A nanobody against an exonuclease domain-containing protein

The starting design was a 118-residue nanobody, modelled against an exonuclease domain-containing protein. All structures here are computed, and every gain, loss or lack of change is a computational estimate rather than a measurement. Residues are numbered sequentially along each chain, not by an antibody scheme.

Target: MIVADIEATGLDPKKHSILSIGAVELEHPERQFYGECRMWEGASIMSDALEVNGFTRQECTDPKKHSLEELMQLFLHWINQCEEKTLAGHNVSFDRDFMNDSFARAHIGWHFPYRTLDLHTMAYMDATKRSIAIPHKNERTDLSLDAILSYLGLPEEPKPHIGINGAKYEAEAFSRLLYGKNLLPEFEKYPINHPE

Starting nanobody: QVQLQESGGGLVQAGGSLRLSCAASGTTSSIQYTGWYRQAPGKEREFVATIFNDGDTLYADSVKGRFTISRDNAKNTVYLQMNSLKPEDTAVYYCAVDNIDSASSPYWGQGTQVTVSS

Predicted complex (target, then binder):
Amino acid sequence: MIVADIEATGLDPKKHSILSIGAVELEHPERQFYGECRMWEGASIMSDALEVNGFTRQECTDPKKHSLEELMQLFLHWINQCEEKTLAGHNVSFDRDFMNDSFARAHIGWHFPYRTLDLHTMAYMDATKRSIAIPHKNERTDLSLDAILSYLGLPEEPKPHIGINGAKYEAEAFSRLLYGKNLLPEFEKYPINHPE
Amino acid sequence: QVQLQESGGGLVQAGGSLRLSCAASGTTSSIQYTGWYRQAPGKEREFVATIFNDGDTLYADSVKGRFTISRDNAKNTVYLQMNSLKPEDTAVYYCAVDNIDSASSPYWGQGTQVTVSS
Repeated sequence: MIVADIEATGLDPKKHSILSIGAVELEHPERQFYGECRMWEGASIMSDALEVNGFTRQECTDPKKHSLEELMQLFLHWINQCEEKTLAGHNVSFDRDFMNDSFARAHIGWHFPYRTLDLHTMAYMDATKRSIAIPHKNERTDLSLDAILSYLGLPEEPKPHIGINGAKYEAEAFSRLLYGKNLLPEFEKYPINHPE
Repeated sequence: QVQLQESGGGLVQAGGSLRLSCAASGTTSSIQYTGWYRQAPGKEREFVATIFNDGDTLYADSVKGRFTISRDNAKNTVYLQMNSLKPEDTAVYYCAVDNIDSASSPYWGQGTQVTVSS
């Protein structure tokens, strides 16, 4: 299971670019990836996206950063070292669509399969089985990453959102939901609230 | 922080060889991979080679079979052995280090000039 989290210049992979990729292999949590790139030529920036992720407009075009092709080659090498390549994360279809578009832009003949493991779905199932109320907003579920982390007795993700931190917090949450176990050393101090 | 010191550039005739060195110091424990890149005047920077912490290597197609990346862990130094050099290999060569814990761009060396005369 590859738990991945991206930061991007917006919400549409056809218009916006990846800026960073963070990933953790759940079965081997010491196997971690982090990389940043400048946006691909012709990509757009949504102003609200940069406020959330903390990247500056200058960083989005910084020639000192990797190109998108360089980042995707490095990430593919890391993926190929992983034993199990099912993509996972919070709202992970967003990350999949951006990463698969980016592989294609980089002229890489590989992509993630469409099947994913979504942390939102797992948290929904766990809360439902325990008869715990699921938060709603605007007639839909409101299980943000921070809401799921709080549900598990974990701290909120630090700001600004660095890609590796998001992947680490999501991987810890997956381990606690799937196995009732701590995964990463930095989370050992937080009690397990959802044993098997 | 990581500090990088590159050396080994110079002038060489076509068909010749050079060995570039990239010595890393400072906080080197979080390095994921080290790479060589090059930039010719008026062109974009291009990827040359990468060595990963597990020793695996990746090369640009333009240098496969001619260039070899290697690492001496005792010296925290990455090498680029460049053989069968061509005039189109003329560029400033940069070492870059990617850190797992960095919230910023790769750390770059200052660059070393390689000039291949015909």

The nanobody lay across a strand, a loop and a helix of the target. Its Gln32 and Tyr33 in CDR1, with Ile100 in CDR3, met the strand at target Gln32, Phe33 and Tyr34. In CDR2, Thr50 and Phe52 rested on target Leu74 in the helix, while Asp54 and Asp56 hydrogen-bonded to target Gln81 and His77, respectively. CDR3 residues Asp98 and Pro106 flanked target His66 in the loop. Framework residues Arg45 and Trp108 bonded to that loop's backbone, and Arg45 also formed a salt bridge with target Glu70. Each round was compared with the incumbent, the best design up to that point.

The first round made Ser105Gly in CDR3, and computed binding went down. Serine and glycine both only grazed target Glu36 and Lys65, although binder Ile100 lost contact with target Phe33. The local contacts explain little, but glycine may have made the loop more flexible and costlier to order.

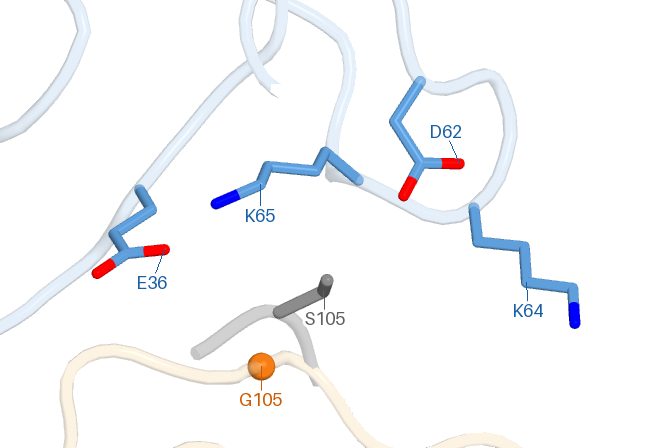
Ser105Gly near target Glu36, Lys64 and Lys65, with the old side chain gray, the new one orange and target residues blue. Here and below, any dashes link polar atoms that lie close in one sampled model; some don't hold up in repeat predictions, and the text doesn't count them.

Pro106His, next along CDR3, reduced predicted binding. Histidine lay against target His66 as proline had, but binder Tyr33 came off target Phe33, and binder Arg45 lost its hydrogen bond to the target's Lys65 backbone. The proline ring may have been holding the loop in a useful shape.

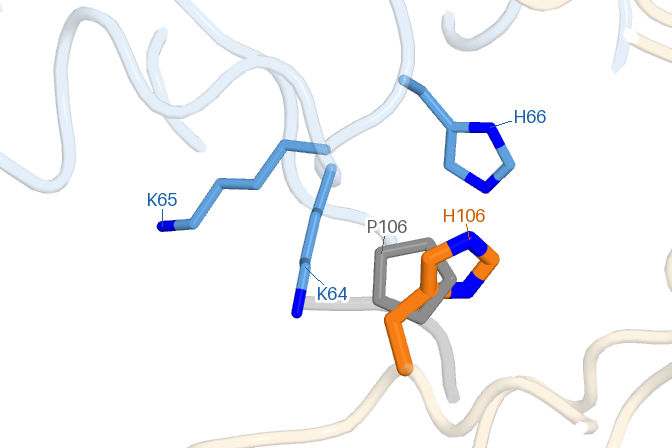
Pro106His beside target Lys64, Lys65 and His66.

With Pro106Lys, the predicted effect was strongly negative. No reliable binding pose emerged, so there were no new contacts to inspect. Like histidine, lysine gave up proline's backbone restraint, and it would also have brought a positive charge close to target Lys64 and Lys65.

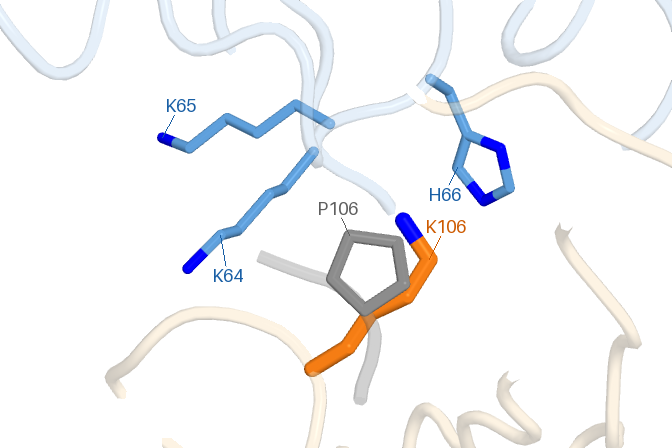
Pro106Lys with target Lys64, Lys65 and His66.

Ser104Tyr in CDR3 was predicted to be tolerated, and the incumbent stayed. Serine had no persistent partner, and tyrosine only brushed target Glu36 and Glu59. Binder Ser105 gained a backbone hydrogen bond to target Glu36 and binder Pro106 reached target Lys65, while binder Ile100 left target Phe33. The position seemed to offer room but little to grip.

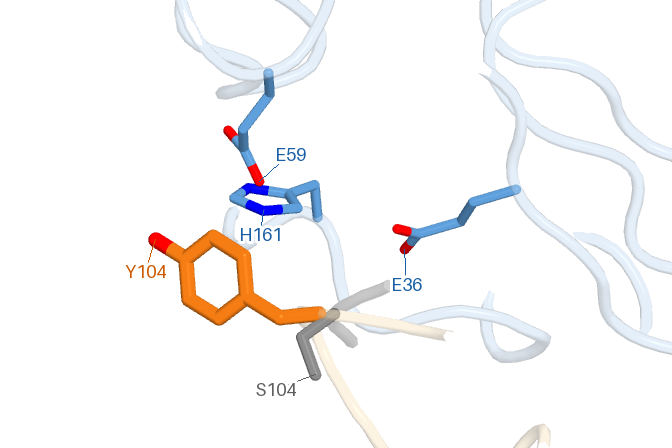
Ser104Tyr near target Glu36, Glu59 and His161.

Ala103Arg, also in CDR3, improved predicted binding and became the incumbent. Alanine had scarcely reached target Glu36 and Ile162, whereas arginine packed against Ile162. Its long aliphatic stem probably supplied useful surface, and its charge may have suited the acidic neighbourhood. Binder Ile100 again lost target Phe33, so that contact was apparently dispensable.

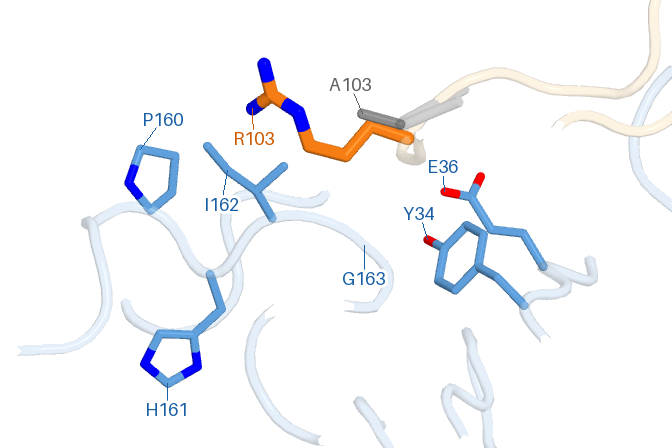
Ala103Arg among target Tyr34, Glu36 and Ile162.

Computed binding went down with Thr57Tyr/Arg103Pro/Ser104Asp. Position 57 in CDR2 remained on the fringe of target His77. Pro103 exchanged the packing on target Ile162 for a backbone hydrogen bond to target Lys65, Asp104 lost serine's faint contact with target Glu36, and binder Ile100 regained target Phe33. Losing the arginine and adding an acid near Glu36 are plausible costs, but the three mutations could not be separated.

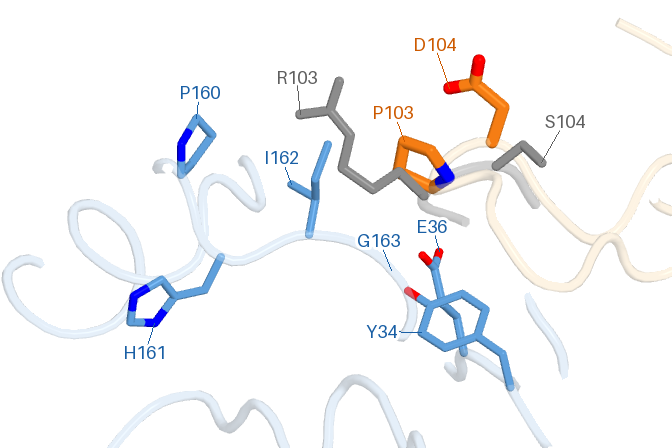
Arg103Pro and Ser104Asp with target Tyr34, Glu36 and Ile162.

Phe52Pro/Asp98Phe/Asn99Asp was predicted to be severely damaging, and no convincing pose was found. In the incumbent, Phe52 had covered target Leu74 and His77, Asp98 had hydrogen-bonded to target His66, and Asn99 had skimmed target Tyr34. The combination removed an aromatic ring from CDR2 and a polar partner from CDR3 at once, and either loss could have mattered.

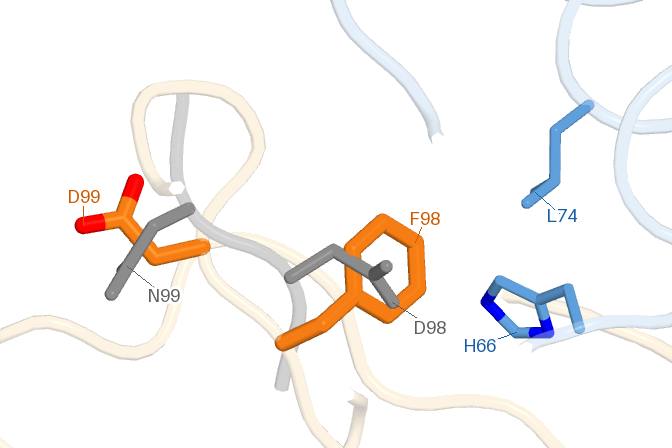
Asp98Phe and Asn99Asp with target His66 and Leu74.

Predicted binding was reduced by Thr50Ile in CDR2. Threonine had sat against target Leu74, yet the larger, more hydrophobic isoleucine hardly met it. Binder Gln32 and Tyr33 both lost target Phe33, and Gln32 also lost its bond to the target's Tyr34 backbone. New links from binder Tyr33 to target His66 and from binder Arg103 to target Glu36 did not compensate, and binder Glu44 approached the like-charged target Glu41. The extra bulk may have shifted the nanobody.

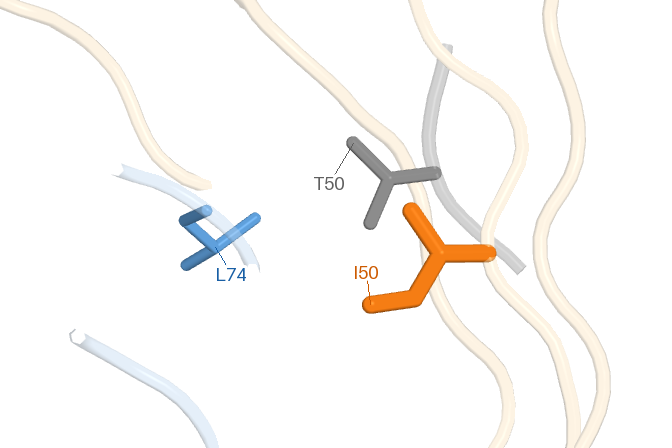
Thr50Ile beside target Leu74.

Gln32Leu in CDR1 made computed binding go up, and it was carried forward alongside Arg103. Glutamine had touched target Phe33 and hydrogen-bonded to the target's Tyr34 backbone. Leucine gave up that bond but packed against both aromatic residues, while binder Asp56 gained contact with target Gln81. Nonpolar packing seemed to be worth more here than the hydrogen bond.

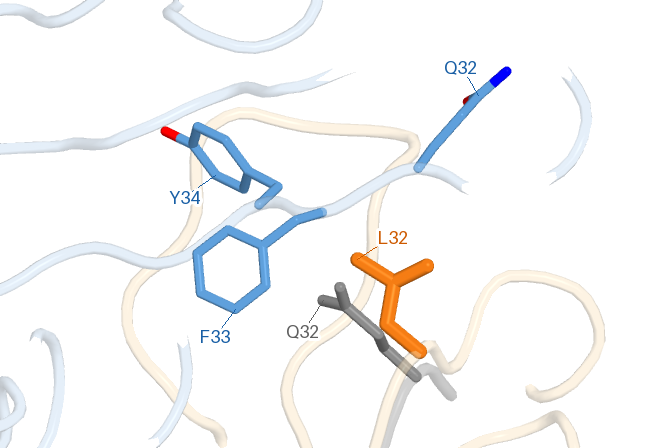
Binder Gln32Leu against target Gln32, Phe33 and Tyr34.

The predicted effect of Ile100Leu in CDR3 was negative. Both isomers packed against target Gln32 and Ile164, so the contacts did not account for the difference.

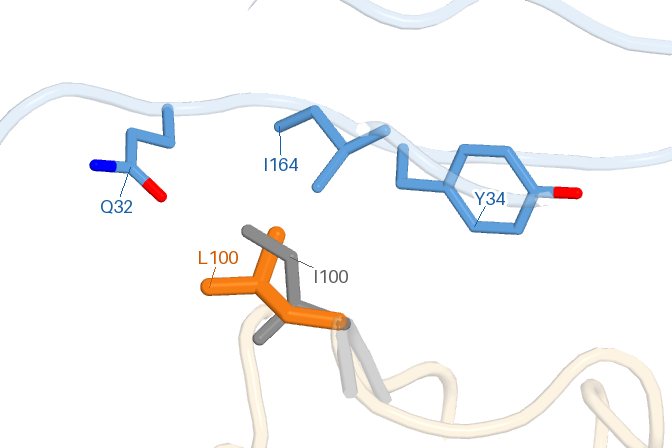
Ile100Leu with target Gln32, Tyr34 and Ile164.

Thr50Ile was then tried with Leu32 present, and computed binding went down sharply. Isoleucine kept the packing on target Leu74 this time, but binder Leu32 lost target Phe33, and binder Asp56 lost both its hydrogen bond and its packing with target Gln81. In both backgrounds, enlarging position 50 had disturbed contacts elsewhere, which suggested a tight fit.

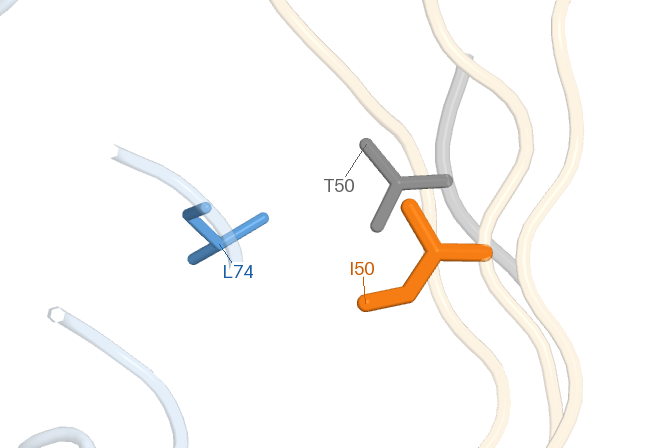
Thr50Ile next to target Leu74.

Leu32Asp greatly reduced predicted binding. The model gave no trustworthy pose. Where leucine had lain on target Phe33 and Tyr34, a short, charged side chain would presumably have shed water with little in return.

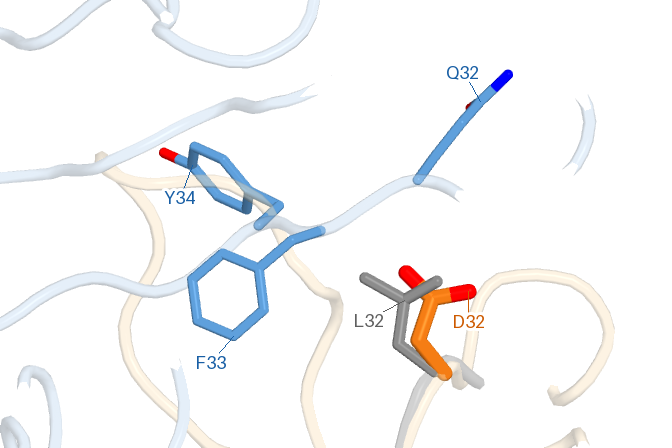
Leu32Asp, laid onto the earlier design's pose, with target Gln32, Phe33 and Tyr34.

Leu32Tyr was predicted to be highly damaging. Tyrosine left target Phe33 and Tyr34 and hydrogen-bonded to target His77 instead. Binder Tyr33 moved from the strand to target His66, binder Thr50 came off target Leu74, and binder Glu44 neared target Glu41. The ring was probably too large for leucine's place, so the site seemed to select for size as well as hydrophobicity.

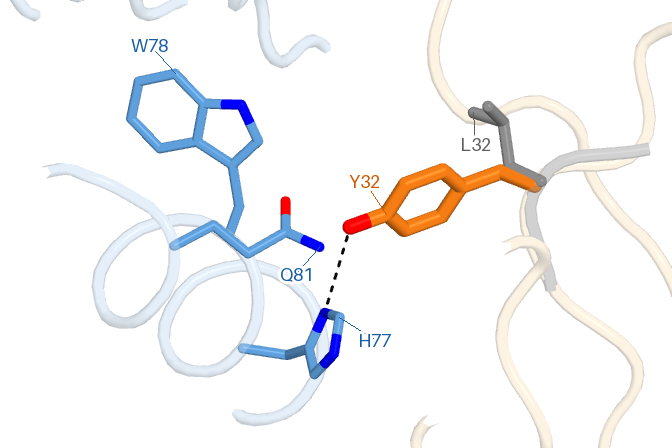
Leu32Tyr with target His77, Trp78 and Gln81, the old binder laid onto the new pose.

With Asp56Ser/Asp98Asn/Ile100Leu, predicted binding improved greatly, and all three mutations entered the incumbent. Ser56 kept the hydrogen bond to target His77 and the packing on target Gln81, but lost the bond to Gln81. Asn98 still hydrogen-bonded to target His66, with less packing, and Leu100 kept target Gln32 and Ile164. Since Ile100Leu alone had lowered computed binding in the same background, the gain probably involved one or both aspartate replacements. Neutral groups can bond to the histidines without the cost of burying a charge, though neither replacement was tested alone.

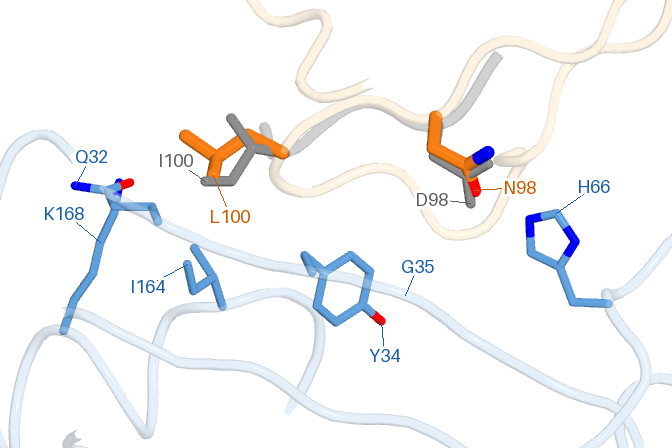
Ile100Leu and Asp98Asn with target Gln32, Tyr34, His66 and Ile164.

Asp101Asn in CDR3 left predicted binding essentially unchanged and was not kept. Aspartate had grazed target Tyr34 and Gly163, and asparagine grazed target Ile164 and Lys168. Binder Asn98 and Leu100 gained contacts with the strand as binder Tyr33 traded it for target His66, and binder Arg45 lost its bond to target Pro63. Removing a charge at this peripheral position brought no evident benefit.

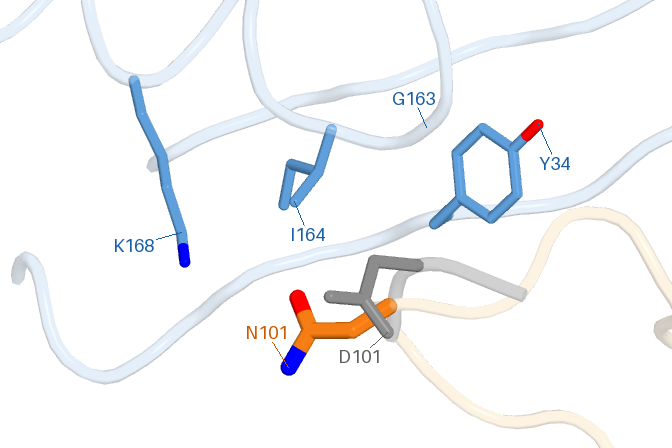
Asp101Asn near target Tyr34, Gly163, Ile164 and Lys168.

The best design overall carried Gln32Leu/Asp56Ser/Asp98Asn/Ile100Leu/Ala103Arg, with predicted binding greatly improved over the start. In its confidently modelled interface, binder Arg103 packed against target Phe55 and Ile162 and formed a salt bridge with target Glu59, while binder Asp54 paired with target Arg31.

Final nanobody: QVQLQESGGGLVQAGGSLRLSCAASGTTSSILYTGWYRQAPGKEREFVATIFNDGSTLYADSVKGRFTISRDNAKNTVYLQMNSLKPEDTAVYYCAVNNLDSRSSPYWGQGTQVTVSS

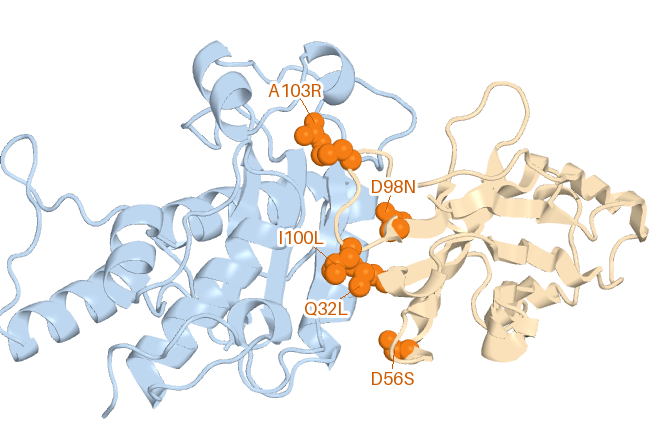
The final complex, with the target pale blue, the binder pale orange and side chains that differ from the start as orange spheres.

For this target, the predictions favor a medium-sized aliphatic residue at binder position 32 against target Phe33 and Tyr34, a small threonine at 50 beside target Leu74, and proline at 106 against target His66. They favor arginine at 103, reaching target Ile162 and Glu59, and, as a set, neutral hydrogen-bonding residues at 56 and 98 facing target His77 and His66, with leucine at 100 on target Ile164. Binder Tyr33, Phe52, Arg45 and Trp108 also carried the modelled interface, though none was varied alone. Binder positions 101 and 104 each tolerated a substitution. The predictions argue against aspartate or tyrosine at 32, isoleucine at 50, glycine at 105, and histidine or lysine at 106.